# Reading an interface: a minibinder for a DUF3297 family protein

The target is a DUF3297 family protein from Methylophaga sp., possibly a single domain of it. Every structure and binding effect here comes from evaluating modelled interfaces, not from measurement.

Target: MNDTTSLPVLPDRLSIDPKSPHHIAEIFEHNIGIRVNGKERNDVDEYCISEGWVKIASLKAVDRRGQPLMMKIKGTIEAYYL

Starting binder: SEDEEELVELFEEMMRGIPEYYRRYEERRFRLALRRLRRRLPRERRREFREFLEYMREEYEDFMENYPNDIAARLQALEDFIERLEEFLAQ

Predicted starting complex, target first:
């Protein structure tokens, strides 16, 4: 087989945060799409397909350190390369 | 300010060619950091900030001379930049 495997398999759980144990840097060399309940989102920081949730950063609320509060949204999750 | 404009310009240069999904993540973090800079940088730290910027600019230009098309390395360099900026602001 040729090196078209440059697209790594999208895992069950993935985080954009480099400090997360679920971060896979190679995936973020590419553009991905996430759907929650059939609707595309471009603000997902972490997903888990088997548990059926995504985490997004709040646009308004921050913690005491000034970092966005994370909100969990439950649903049917799809991840794919664009 | 002139230093703030350089910070924004350097960040925008580092973002060029970065995949859009990752760019949105780092843009969010940069905007928060920029807000903190505007609110928290005391005048006595302005020279330190300029030196920080000069160092980061030099490092970026050296990096791009050697690895202009290495996307993985560019993602890491962008994350390192944001982490260093956040650390600078936290001290």
């Amino acid at each position: 087989m040729n090196d078209t495997t440059s697209l790594p398999v999208l895992p069950d759980r993935l985080s954009i945060d480099p400090k997360s144990p679920h971060h896979i840097a190679e995936i973020f060399e590419h553009n991905i799409g996430i759907r929650v309940n059939g609707k595309e989102r471009n603000d997902v920081d972490e997903y888990c397909i088997s548990e059926g949730w995504v985490k997004i950063a709040s646009l308004k609320a921050v913690d005491r350190r000034g970092q966005p509060l994370m909100m969990k949204i439950k649903g049917t999750i799809e991840a794919y390369y664009l | 300010s002139e230093d703030e404009e350089e910070l924004v310009e350097l960040f925008e240069e580092m973002m060029r060619g970065i995949p859009e999904y990752y760019r949105r993540y780092e843009e969010r973090r940069f905007r928060l950091a920029l807000r903190r800079l505007r609110r928290r940088l005391p005048r006595e730290r302005r020279r330190e900030f300029r030196e920080f910027l000069e160092y980061m600019r030099e490092e970026y230009e050296d990096f791009m001379e050697n690895y202009p098309n290495d996307i993985a390395a560019r993602l890491q360099a962008l994350e390192d930049f944001i982490e260093r900026l956040e650390e600078f602001l936290a001290q």

The helical, 91-residue binder meets the target mainly through helices 2 and 4. Helix 2 lies across target I16, P18, N31, N42 and D45, reaching P68. Helix 4 rests on target P18, F28 and E29. Each variant is built on, and compared with, the baseline, the best design so far.

## 1. Y25→L and I71→L

Binder Y25, in helix 2, packs against target I16 and P18, while binder I71, in helix 4, touches target E29. This double leucine variant is predicted to lose much of its affinity. No reliable binding mode emerges. Leucine may be too small to replace the ring, but either change could be responsible.

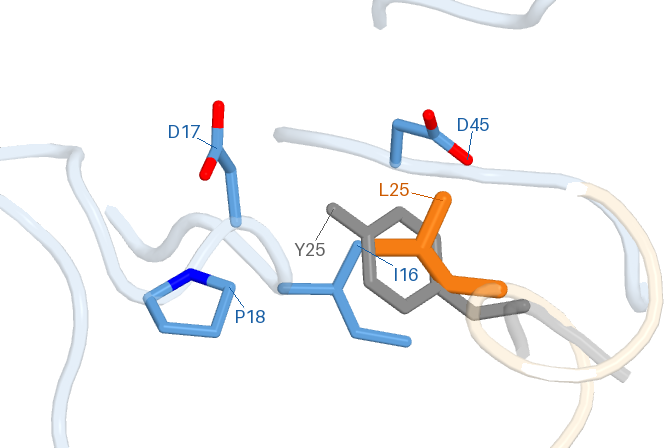
Y25→L overlaid on the baseline pose near target I16 and P18, with the old side chain gray, the new one orange and target residues blue. Dashes in these pictures mark polar contacts in a single prediction; the text goes by what most predictions agree on, which may be fewer bonds.

## 2. Y21→E

Binder Y21, early in helix 2, contacts target I16, I32, I34 and N42, and hydrogen-bonds to target N31 and the V44 backbone. What glutamate produces is far weaker predicted binding. The complex becomes uncertain, perhaps because a charge is costly to bury among isoleucines.

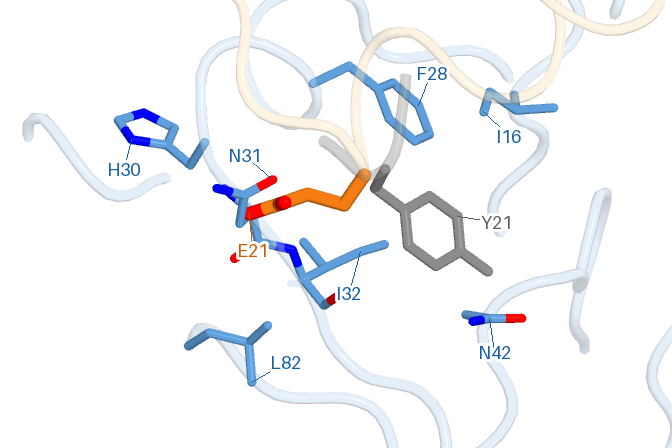
Y21→E overlaid on the baseline pose near target I16, I32 and N42.

## 3. R28→I and L75→F

In helix 2, binder R28 forms a salt bridge with target D45 and touches target A57. In helix 4, binder L75 meets target F28 and E29. With both replaced, the binder is expected to grip far worse. It has no dependable placement. Isoleucine cannot keep the salt bridge, though the bulkier phenylalanine may also contribute.

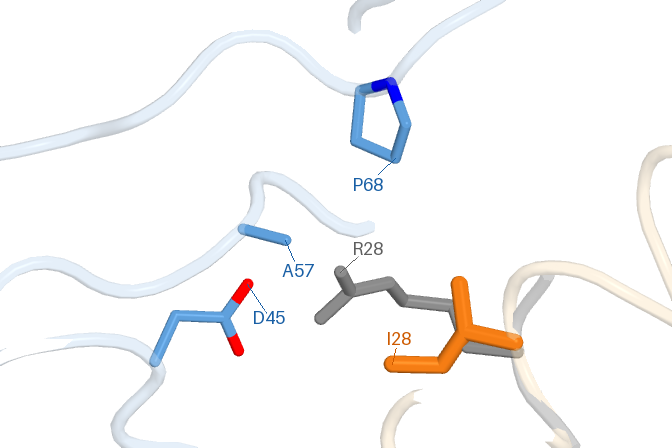
R28→I overlaid on the baseline pose near target D45 and A57.

## 4. Y25→Q

This change alone replaces the binder ring covering target I16 and P18. The variant should bind far less avidly than the baseline. The model cannot settle on a complex, suggesting that a flexible amide is a poor cover for this nonpolar patch.

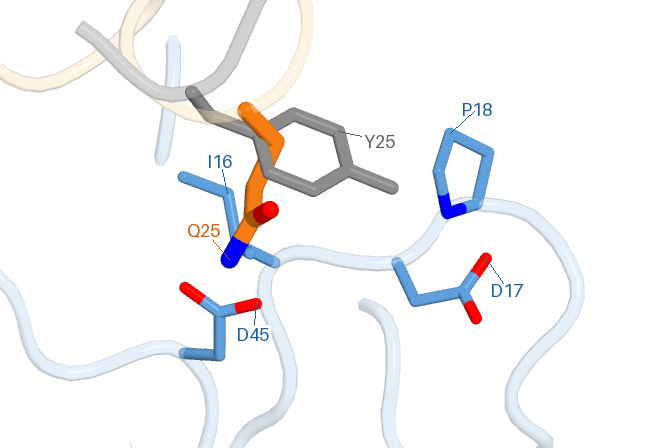
Y25→Q overlaid on the baseline pose near target I16 and P18.

## 5. Y25→R and N66→E

Binder Y25 packs on target I16 and P18, whereas binder N66, in helix 3, makes no lasting target contact. The variant suffers a large predicted loss of affinity. Its position is unresolved. Losing the ring is the likelier cause, although the changes are not separated.

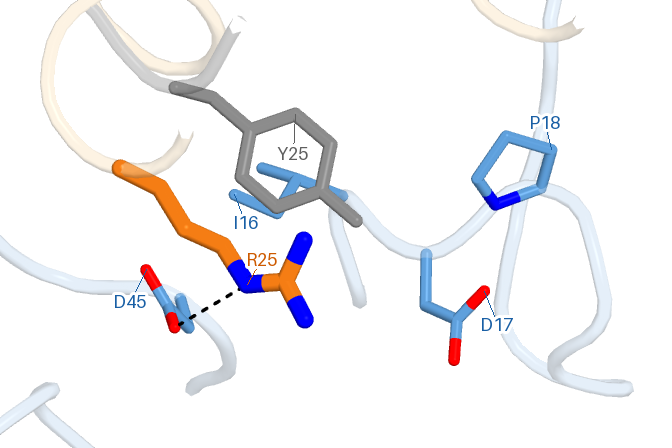
Y25→R near target I16, D17, P18 and D45.

## 6. P19→L and Y21→R

Binder P19, in the loop before helix 2, touches target E29 and H30, and binder Y21 sits among the target's isoleucines. The pair produces much weaker modelled binding. No credible arrangement appears. A looser loop or a buried charge could each explain this.

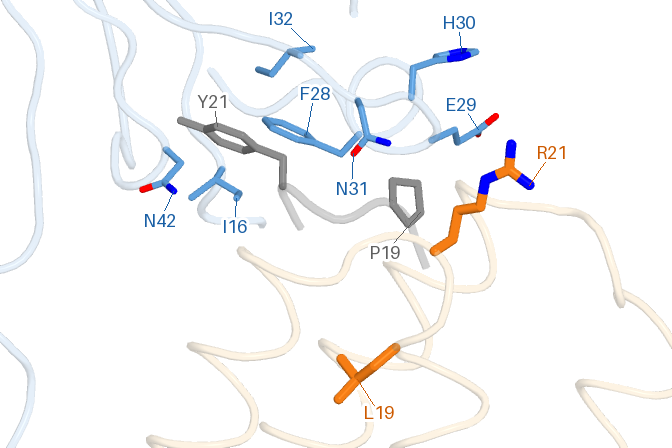
Y21→R and P19→L overlaid on the baseline pose near target E29, H30 and I32.

## 7. R24→Q and I71→T

Binder R24, in helix 2, lies against target N42, and binder I71 against target E29. With these changes, the predicted grip is worse. Q24 shifts to target D43, while T71 still reaches target E29. Both side chains are smaller and may bury less surface.

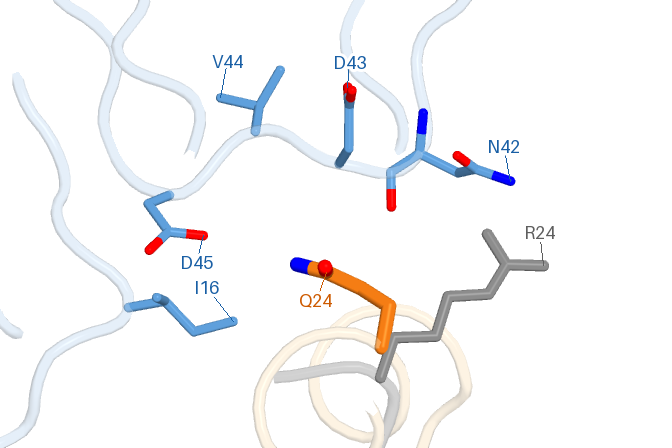
R24→Q near target N42 and D43.

## 8. Y25→M and L32→M

Along helix 2, binder Y25 covers target I16 and P18, and binder L32 meets target P68. The double methionine variant should bind much less avidly. No trustworthy complex forms. Although position 32 changes too, the pattern suggests that position 25 needs a flat ring, not merely a greasy side chain.

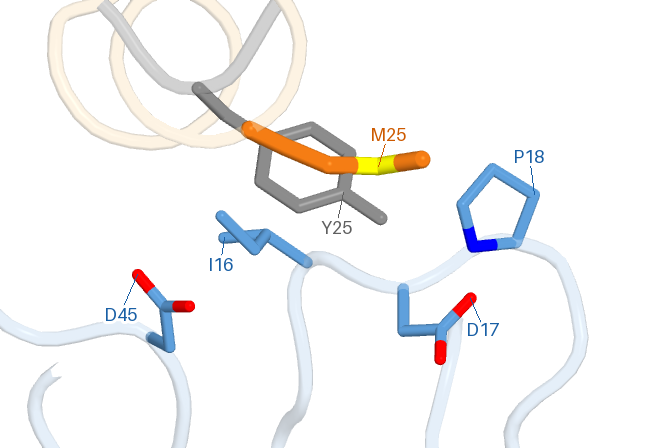
Y25→M near target I16 and P18.

## 9. Y21→N and L75→M

Binder Y21 spans target I16, I32, I34 and N42, and binder L75 rests on target F28 and E29. The variant gains predicted affinity and becomes the baseline.

N21 keeps the backbone hydrogen bond to target N31, packs against it and bonds to the target I32 backbone. M75 retains leucine's partners, while binder Y22 loses its packing on target I16 and F28. A small, neutral amide plausibly suits the exposed backbone, but shares any credit with methionine.

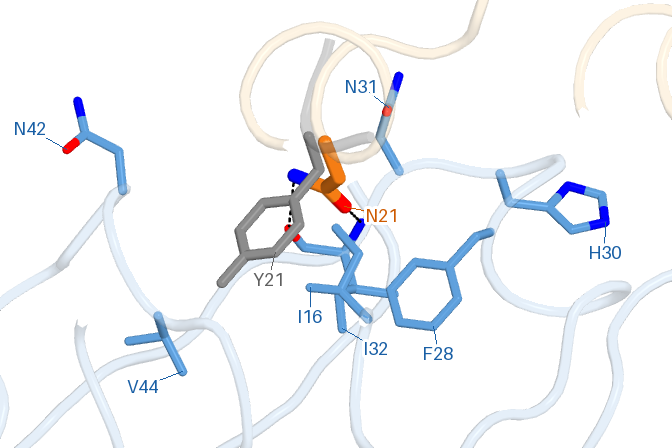
Y21→N near target N31 and I32.

## 10. R24→H and I71→Y

Binder R24 now packs on target N42 and hydrogen-bonds to its backbone, while binder I71 touches target E29. These changes produce far weaker computed binding. H24 only grazes target N42, Y71 stays on target E29, and binder Y22 regains target I16. Histidine's shorter reach may matter, as may tyrosine's bulk.

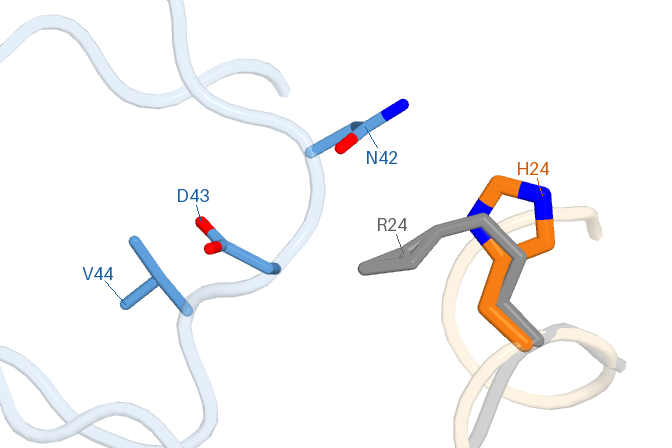
R24→H near target N42, D43 and V44.

## 11. M75→L

Binder M75 contacts target F28 and E29. With leucine restored, the binder is predicted to grip worse. L75 keeps target E29 but loses F28. This isolates a benefit of methionine in this baseline, probably its longer, flexible reach toward the ring.

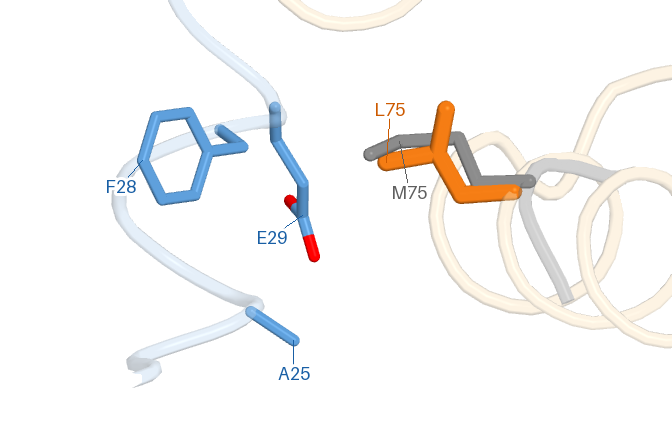
M75→L near target F28 and E29.

## 12. L32→I

Binder L32 leans on target P68. The isoleucine variant should bind about as avidly as the baseline, and is not kept. I32 makes the same contact, so the branching of this side chain seems unimportant.

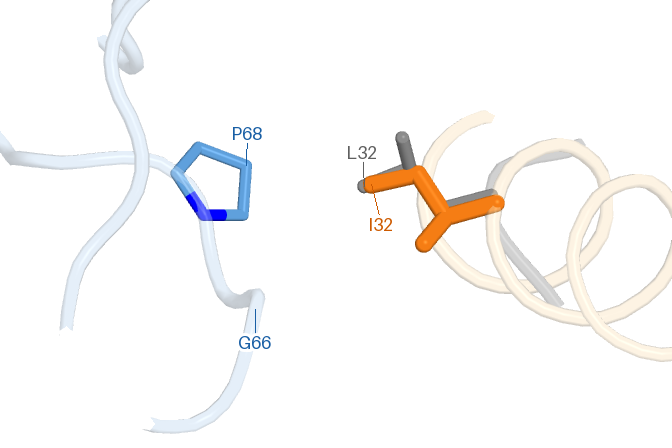
L32→I near target G66 and P68.

## 13. Y22→F and A72→I

Binder Y22, in helix 2, only brushes target I16, P18 and F28, and binder A72, in helix 4, scarcely reaches target E29. The variant gains affinity in the model, and both changes carry forward.

F22 packs on target I16 and P18, and I72 on target A25 and E29. Binder Y25 adds target D45, while binder I71 leaves target E29. Dropping a hydroxyl and filling a gap could both improve nonpolar packing, but their contributions are not separated.

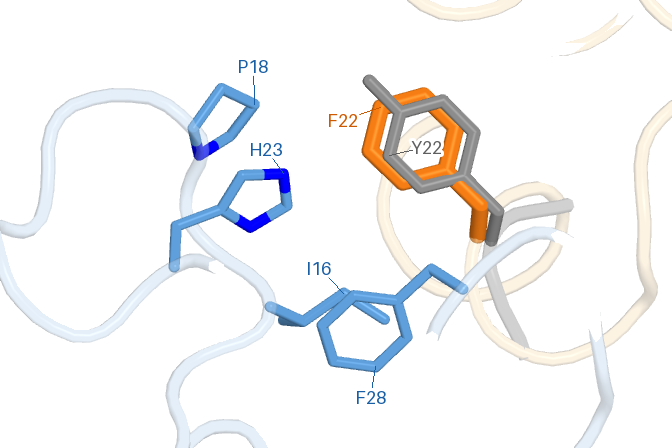
Y22→F near target I16, P18 and F28.

## 14. R28→M and R36→F

Binder R28 pairs with target D45, and binder R36, further along helix 2, hydrogen-bonds to the target R65 backbone. Replacing both produces much weaker predicted binding. The docking becomes unreliable, plausibly because neither nonpolar side chain can supply those polar interactions.

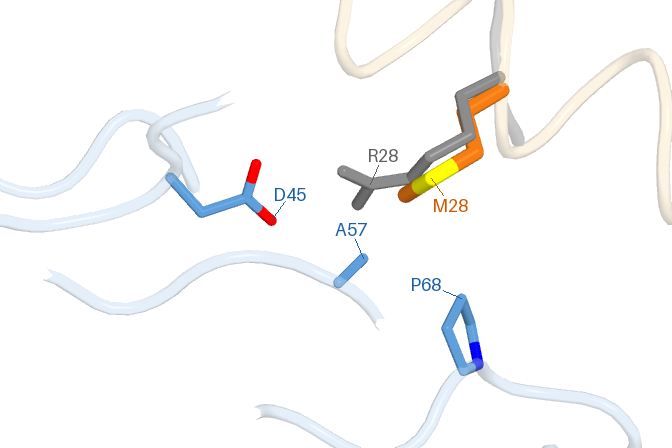
R28→M overlaid on the baseline pose near target D45 and A57.

## 15. M75→F and E86→K

Binder M75 meets target F28 and E29, while binder E86, late in helix 4, skims target Q67. With this pair, the modelled grip is worse. F75 retains only target F28, K86 remains marginal, and binder E79 gains a salt bridge with target K19. The rigid ring may fit poorly, or lysine may be unwelcome near the target's arginines.

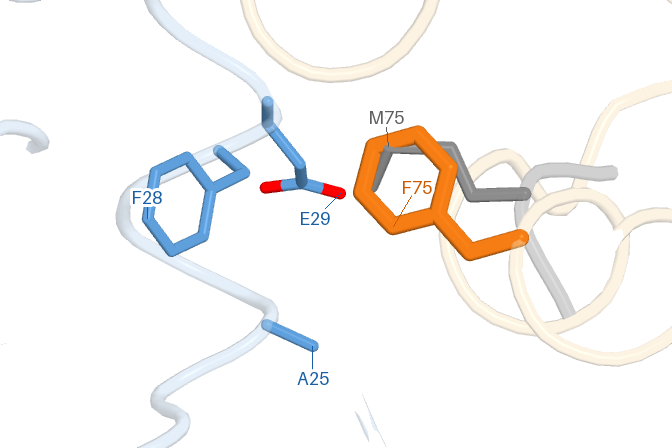
M75→F near target F28 and E29.

## 16. E86→L

Binder E86 makes only glancing contact with target Q67. The leucine variant should bind more avidly, and becomes the baseline. L86 packs on target R65 and Q67, probably against their nonpolar stems. Binder R29 gains a backbone hydrogen bond to target Q67, though it also approaches the like charges of target K19 and R65.

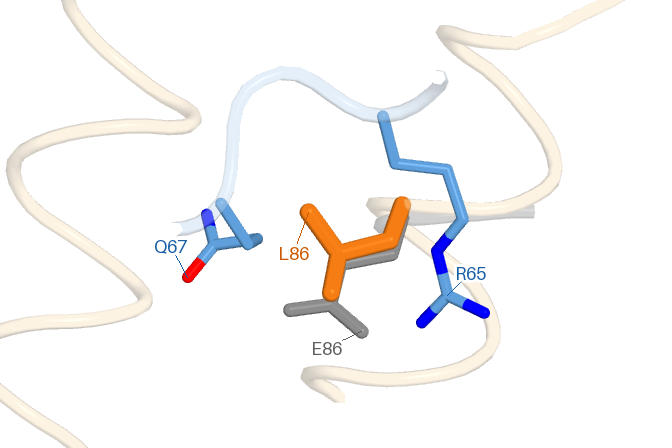
E86→L near target R65 and Q67.

## 17. E79→V and E87→Q

In helix 4, binder E79 touches target P18 and forms a salt bridge with K19, despite the target's nearby D17. Binder E87 pairs with target R64 and R65. The variant is predicted to lose a great deal of affinity. V79 keeps only target P18, Q87 has no stable partner, and binder R29 loses its recent contacts. Removing the salt bridges is the likely cost, shared in unknown proportion.

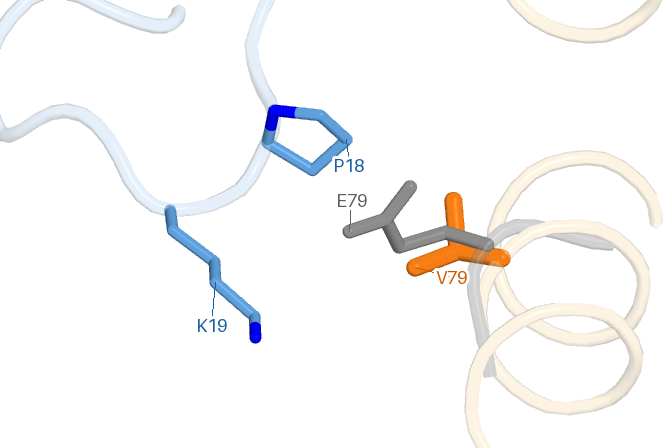
E79→V near target P18 and K19.

## 18. F63→V

Binder F63, in helix 3, has no persistent target contact. Valine produces essentially unaltered predicted binding and is not adopted. V63 also stays off the interface, which probably explains the indifference, although binder E83 now touches target K19.

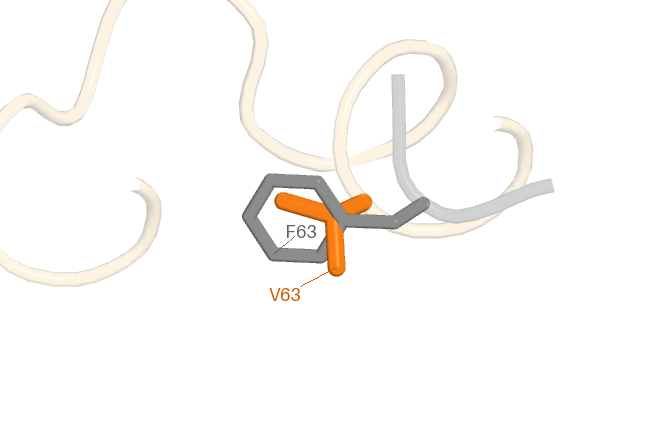
F63→V, with no target residue close enough to draw.

## 19. P19→H and N21→M

Binder P19 now rests on target F28 and E29, and binder N21 hydrogen-bonds to target N31 and I32. With both changed, the binder is expected to grip far worse. No convincing pose remains. Methionine lacks the amide that bonds to the target backbone, and histidine lacks proline's rigidity, so either may be responsible.

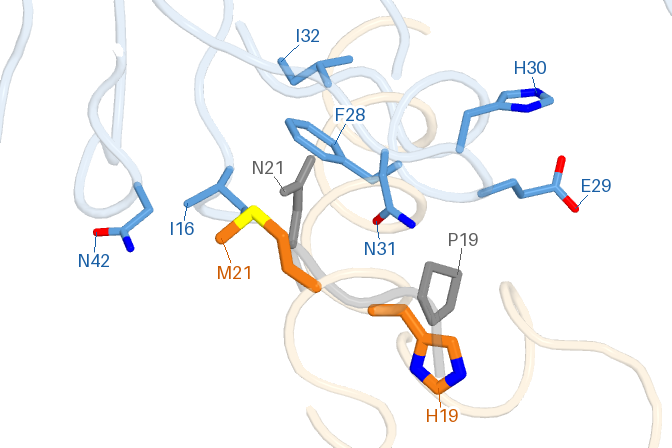
N21→M and P19→H overlaid on the baseline pose near target F28, E29, N31 and I32.

## What this target asks of a binder

The best design is variant 16, carrying Y21→N, Y22→F, A72→I, L75→M and E86→L. Its interface is modelled with confidence, and its predicted binding is far better than at the start.

Final binder: SEDEEELVELFEEMMRGIPENFRRYEERRFRLALRRLRRRLPRERRREFREFLEYMREEYEDFMENYPNDIIARMQALEDFIERLLEFLAQ

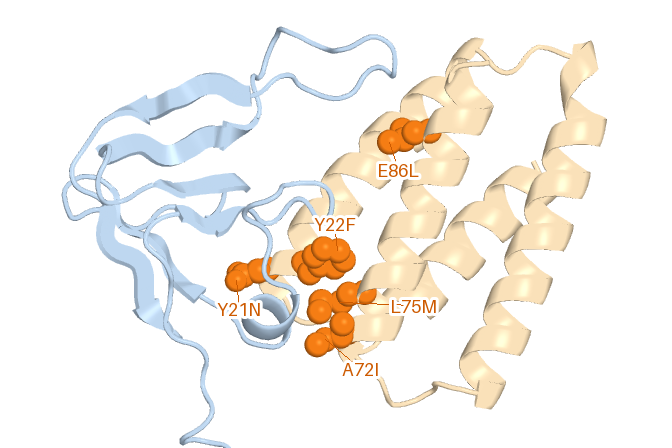
The final complex, with the target pale blue, the binder pale orange and side chains changed from the start as orange spheres.

The predictions favor aromatic cover for the target's I16 and P18 patch, from binder Y25 supported by F22. At binder position 21, they favor a neutral side chain that hydrogen-bonds to the target backbone, here asparagine. Helix 4 does best with nonpolar packing: I72 against target A25 and E29, flexible M75 against target F28 and E29, and L86 against target R65 and Q67. Binder position 32 accepts leucine or isoleucine.

The predictions also favor keeping complementary charges, with binder R28 facing target D45, and binder E79, E83 and E87 facing the target's K19, R64 and R65. Binder P19, R24 and R36 look worth retaining too, although E83 is never varied and the others here change only in pairs.

They disfavor nonaromatic replacements at binder position 25, a charge at 21 and the removal of salt bridges.